Engineer: The target is an MmcQ/YjbR family DNA-binding protein from Coprobacillus cateniformis.

Target sequence: MKTRQEIITYCLTYQNVYEDYPFSDTNWTCMRHHENHKIFAWIFERNGSIWVNVKGTKGWLDFFREKYKSVVPGYHLSKEHWNSIILDGTVDPKDIEIMIQESYDITLVKRKRK

Starting antibody Fv: VH: QVQLVQSGAEVKKPGSSVKVSCKASGYSITDDIQHWVRQAPGQGLEWIGYIFFDEENTEYNQKFKDKATITADESTNTAYMELSSLRSEDTAVYYCARIRRGKAYWGQGTLVTVSS VL: DIQMTQSPSTLSASVGDRVTITCSASSSVNSIHWYQQKPGKAPKLLIYTTSNLASGVPARFSGSGSGTEFTLTISSLQPDDFATYYCHQDSMDNNTFGQGTKVEVK

How does it sit?

Analyst: Numbering is sequential along each chain. The Fv gathers around the target's Y21–W28 loop. Heavy-chain I33 and Y50 and light-chain M92 meet target F23, light-chain D90 hydrogen-bonds to target S24 and D25, and heavy-chain R100 forms a salt bridge with target D20. All structures and binding effects here come from computation, not measurement.

Engineer: Heavy-chain N57 grazes target L77. Say whether N57G hurts or helps binding.

Analyst: Neither, by prediction. Glycine makes no lasting contact, suggesting that asparagine contributes little. The starting design remains the running best.

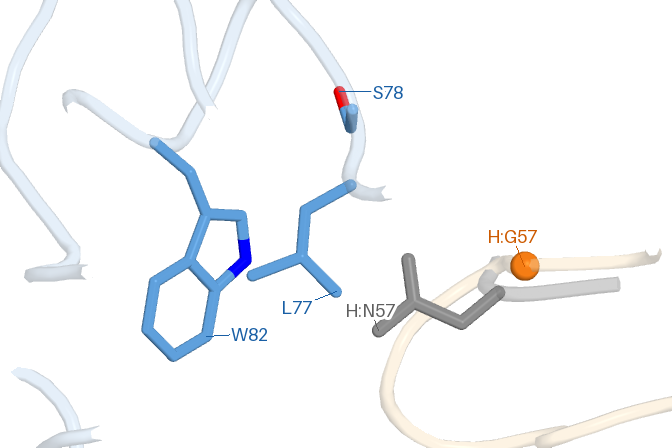
Heavy-chain N57G near target L77, S78 and W82, with the old side chain gray, the new orange and target residues blue. Dashes in these pictures mark polar contacts in a single prediction; the text goes by what most predictions agree on, which may be fewer bonds.

Engineer: Heavy-chain S28, in CDR-H1, has no stable target contact. Does S28D undermine what the running best does well?

Analyst: No, it builds on it in the model, and is carried forward. Aspartate also makes no stable contact. Elsewhere, heavy-chain E55 gains packing on target W82 and heavy-chain E59 on target H76, but nothing clearly explains the improvement.

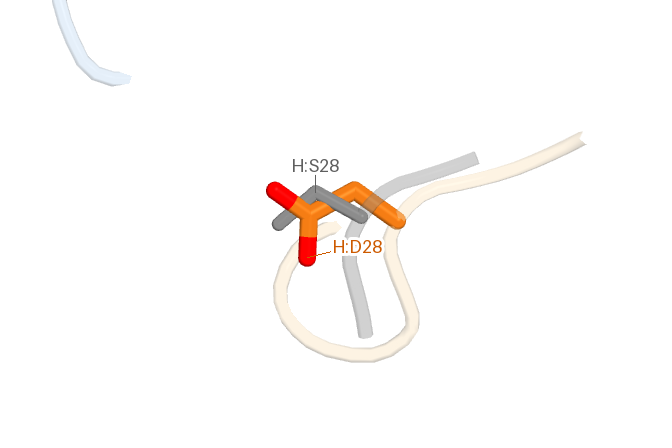
Heavy-chain S28D, with no target residue near enough to draw.

Engineer: Heavy-chain D54 forms a salt bridge with target K38, and light-chain S31 brushes target D25. Does D54E with S31N favour binding or disfavour it?

Analyst: The prediction disfavours it. Glutamate only skims K38, perhaps because its extra length misplaces the charge, and asparagine leaves D25. Either mutation could be responsible.

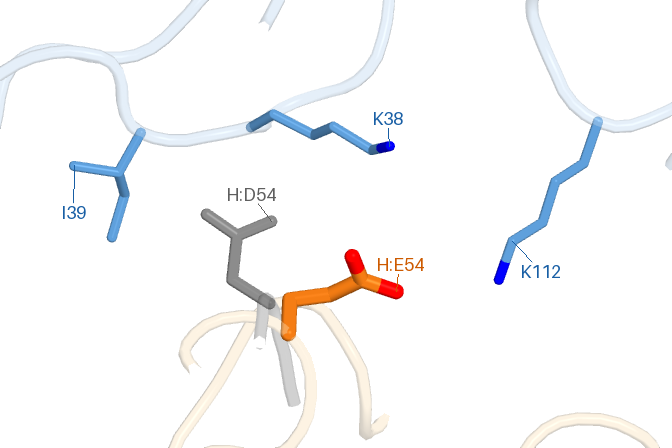
Heavy-chain D54E near target K38, I39 and K112.

Engineer: Take light-chain S31N alone, at that light touch on target D25. Does it hurt or help?

Analyst: It hurts predicted binding. The touch disappears, and heavy-chain E55 comes off target W82. A small side chain may fit better here, and the previous setback need not come from D54E.

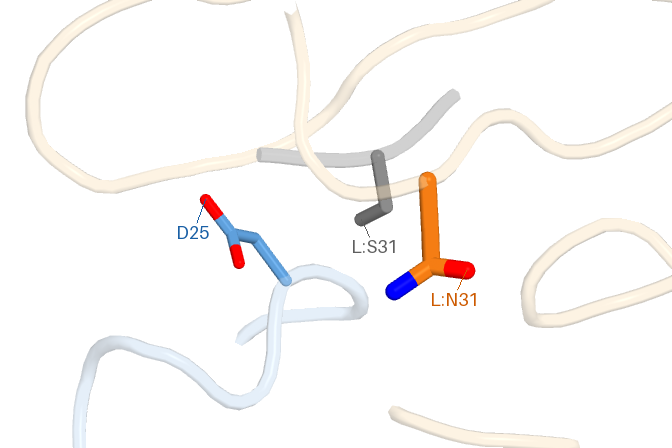
Light-chain S31N beside target D25.

Engineer: Heavy-chain I33 lies against target P22 and F23. Light-chain D93 contacts target W28, Y75 and H76, hydrogen-bonding to Y75. Do I33R and D93I undermine the running best?

Analyst: Yes, the model says they do. The pose shifts, arginine meets F23 and target W42 but loses P22, and isoleucine retains only H76. Putting charge on a nonpolar patch and removing a hydrogen-bond acceptor could both be costly.

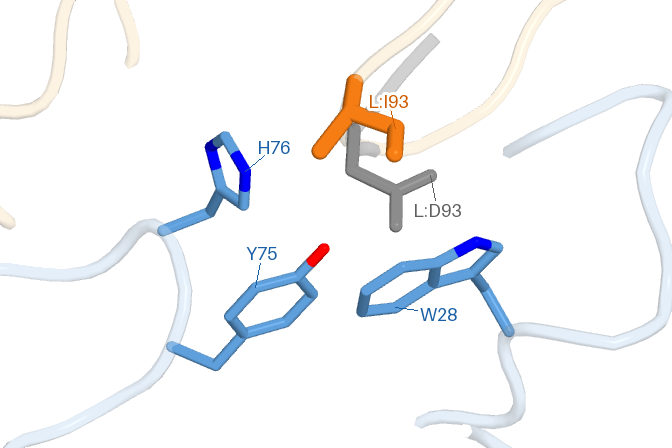
Light-chain D93I with target W28, Y75 and H76.

Engineer: Heavy-chain E59 touches and hydrogen-bonds to target H76. Is E59Y favourable?

Analyst: It is predicted to be unfavourable. Tyrosine rests against H76 without the hydrogen bond. Although light-chain M92 gains contacts nearby, the histidine seems to prefer a carboxylate partner.

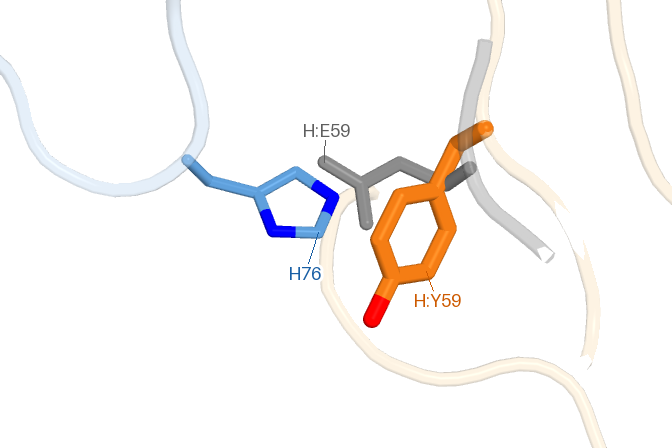
Heavy-chain E59Y beside target H76.

Engineer: Light-chain M92 nestles among target F23, W28, W42 and H76. Say whether M92H hurts or helps.

Analyst: It hurts, as modelled. Histidine loses all four contacts and just brushes target D25, while light-chain D90's hydrogen bonds rearrange. Flexible, nonpolar methionine probably fills this aromatic cluster as a rigid, polar ring cannot.

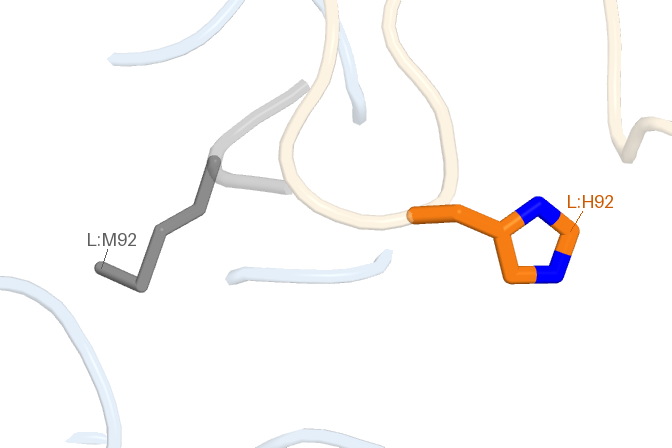
Light-chain M92H, with the old binder overlaid on the new pose and no target residue near enough to draw.

Engineer: In the running best, heavy-chain N57 rests on target L77, and heavy-chain R101 on target Y21 and T26. Do N57L and R101H undermine it?

Analyst: No, they build on it with a large predicted gain, and join S28D in the running best. Leucine only grazes target H76 and L77. H101 keeps arginine's packing and adds backbone-to-backbone hydrogen bonds with target Y21 and F23, so a shorter side chain may let CDR-H3 settle closer. Heavy-chain E55 also moves onto target I39 and W42. Neither mutation can take the credit alone.

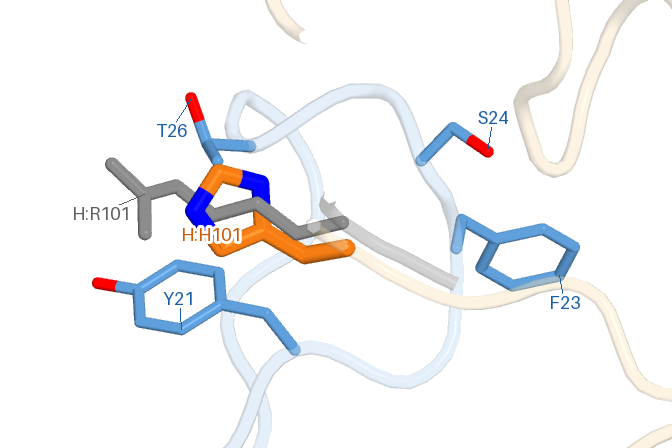
Heavy-chain R101H with target Y21, F23, S24 and T26.

Engineer: Heavy-chain E59 still hydrogen-bonds to target H76. Does E59D favour binding or disfavour it?

Analyst: Neither, it seems from the prediction, so E59 stays. Aspartate preserves the bond that tyrosine loses, suggesting that the acidic group matters more than its reach.

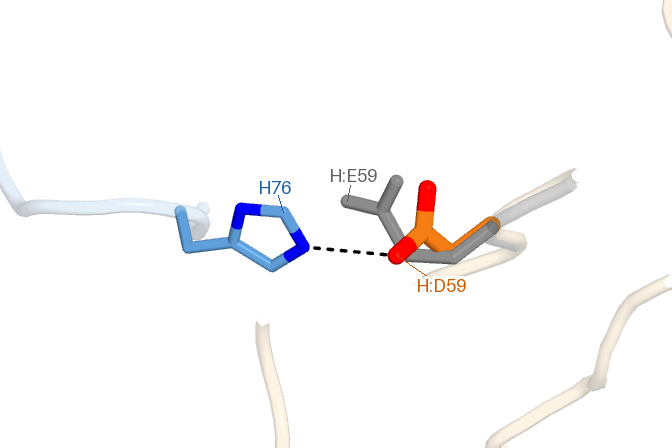
Heavy-chain E59D beside target H76.

Engineer: Heavy-chain I33 covers target P22 and F23. Light-chain D93 lies against target W28 and Y75 and hydrogen-bonds to Y75 and H76. Do I33W and D93M hurt or help?

Analyst: They hurt predicted binding badly. Tryptophan adds target I39 and W42, but heavy-chain Y50 loses F23 and heavy-chain F52 loses P22, possibly through crowding. Methionine touches Y75 and H76 but gives up W28 and both hydrogen bonds. The two effects cannot be separated.

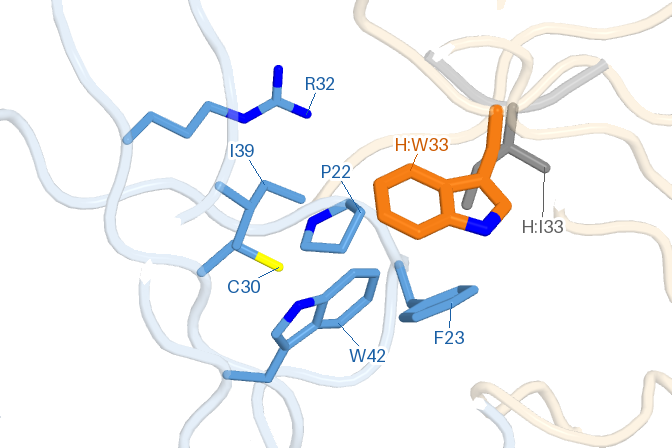
Heavy-chain I33W among target P22, F23, C30, R32, I39 and W42.

Engineer: Heavy-chain T30 has no persistent contact in the running best. Does T30S undermine anything?

Analyst: No, it keeps pace in the model, and T30 stays. Serine skims target R111 and R113, and heavy-chain D28 gains a salt bridge to R113. Such peripheral contacts may be too exposed to add much.

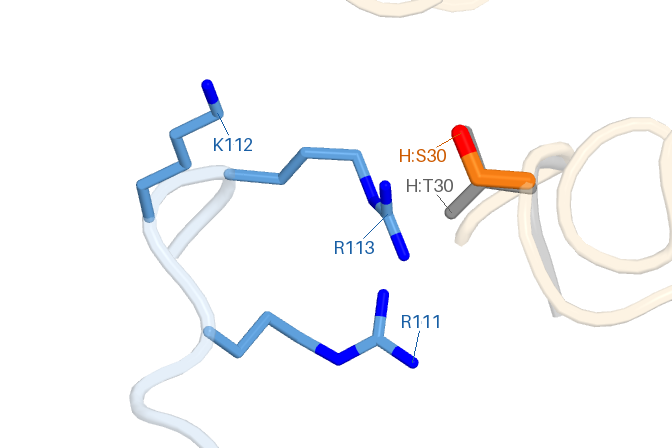
Heavy-chain T30S near target R111, K112 and R113.

Engineer: Light-chain D93 has its packing on target W28 and Y75 and its bonds to Y75 and H76. Is D93R alone favourable?

Analyst: The prediction is unfavourable. Arginine touches and bonds to H76 but loses W28 and Y75. Isoleucine and methionine also lose W28 and the Y75 bond, so a short acceptor probably suits this spot.

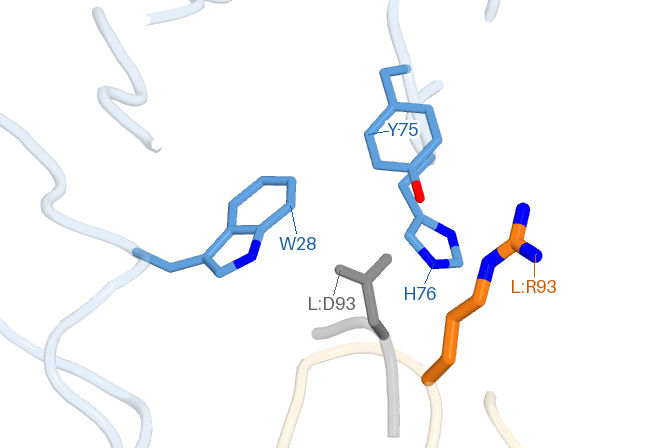
Light-chain D93R with target W28, Y75 and H76.

Engineer: Heavy-chain D28 has no steady partner. Heavy-chain D31 touches target H37 and makes a backbone hydrogen bond with target R32. Say whether D28G with D31E hurts or helps.

Analyst: Neither, as computed, and both aspartates stay. Glutamate keeps both contacts, as a backbone bond can survive a side-chain swap. Glycine finds no partner, and in this combination the charge at 28 appears dispensable.

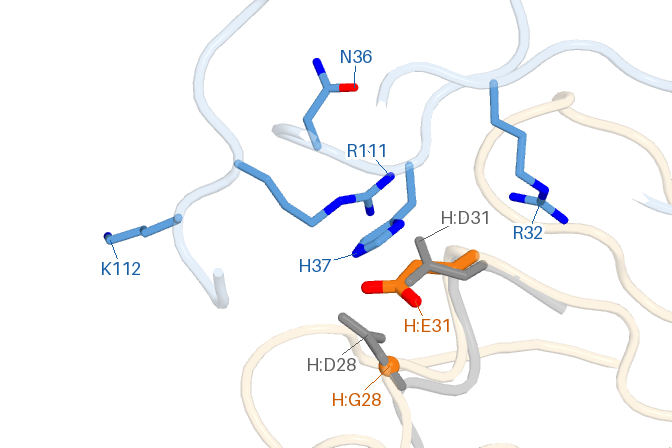
Heavy-chain D31E and D28G with target R32, N36, H37, R111 and K112.

Engineer: Again heavy-chain D28 is unpartnered, and light-chain S31 brushes target D25. Do D28R and S31I undermine the running best?

Analyst: Yes, severely, by prediction. Isoleucine presses against D25 while light-chain N30 loses its packing there, and a nonpolar neighbour may suit that carboxylate poorly. Arginine makes no stable contact, though the target's basic tail might repel it. Either could account for the drop.

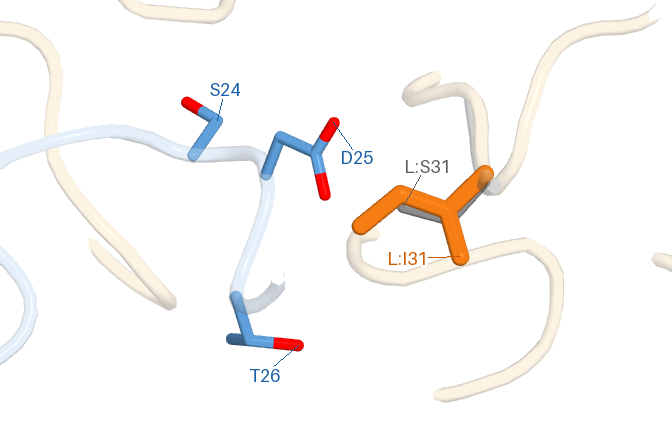
Light-chain S31I beside target S24, D25 and T26.

Engineer: Heavy-chain E55 sits against target I39 and W42, hydrogen-bonding to W42. Does E55K favour binding or disfavour it?

Analyst: The model strongly disfavours it. Lysine bonds to the I39 backbone and touches I39 and target W82, but abandons W42. Heavy-chain H101 also loses its bond to target Y21. Lysine cannot accept a hydrogen bond from tryptophan's ring NH, and its charge probably sits badly near target K38.

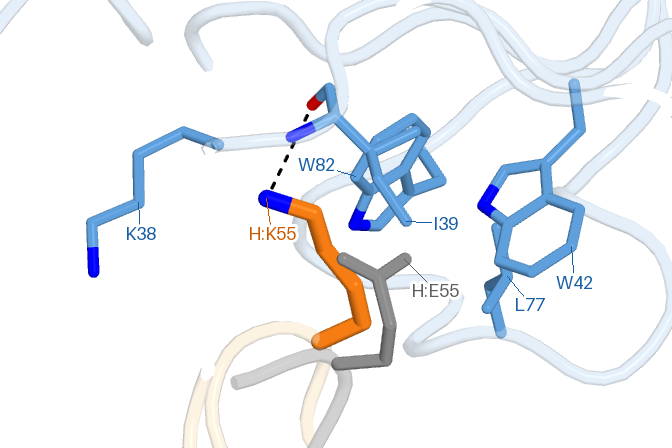
Heavy-chain E55K among target K38, I39, W42, L77 and W82.

Engineer: Which design comes out best overall?

Analyst: The one carrying heavy-chain S28D, N57L and R101H, with a confidently modelled interface and far better predicted binding than the start.

Its sequence: VH: QVQLVQSGAEVKKPGSSVKVSCKASGYDITDDIQHWVRQAPGQGLEWIGYIFFDEELTEYNQKFKDKATITADESTNTAYMELSSLRSEDTAVYYCARIRHGKAYWGQGTLVTVSS VL: DIQMTQSPSTLSASVGDRVTITCSASSSVNSIHWYQQKPGKAPKLLIYTTSNLASGVPARFSGSGSGTEFTLTISSLQPDDFATYYCHQDSMDNNTFGQGTKVEVK

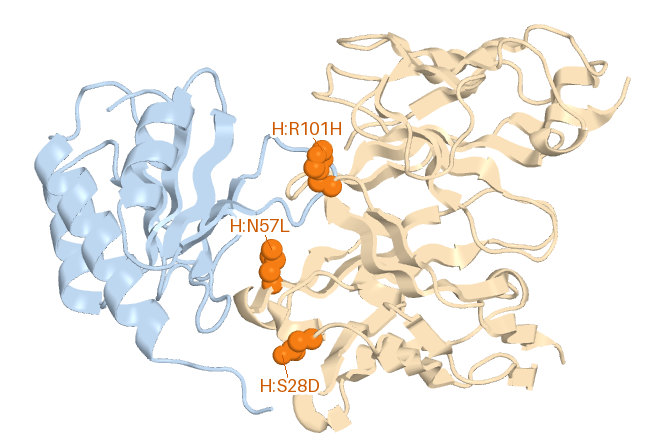
The whole complex, with the target pale blue, the binder pale orange and side chains that differ from the start as orange spheres.

Engineer: What does this target want from a binder?

Analyst: The predictions favour nonpolar packing around target P22, F23, W28 and W42, supplied by flexible light-chain M92 and heavy-chain I33, Y50 and F52. The same target loop takes hydrogen bonds from light-chain N30 and D90 and the backbone of heavy-chain H101, whose benefit is seen only together with L57.

Around that core, they favour acidic groups: heavy-chain E55 for target W42, either acid at heavy-chain 59 for target H76, and light-chain D93 for target Y75 and H76. Heavy-chain D54 and R100 supply salt bridges to target K38 and D20. Heavy-chain 30 and 31 appear to tolerate conservative swaps.

They argue against positive charge at heavy-chain 55 or light-chain 93, histidine at light-chain 92, tyrosine at heavy-chain 59, and enlarging light-chain S31. Bulk at heavy-chain 33 and arginine at heavy-chain 28 are also suspect, though each appears only alongside another mutation.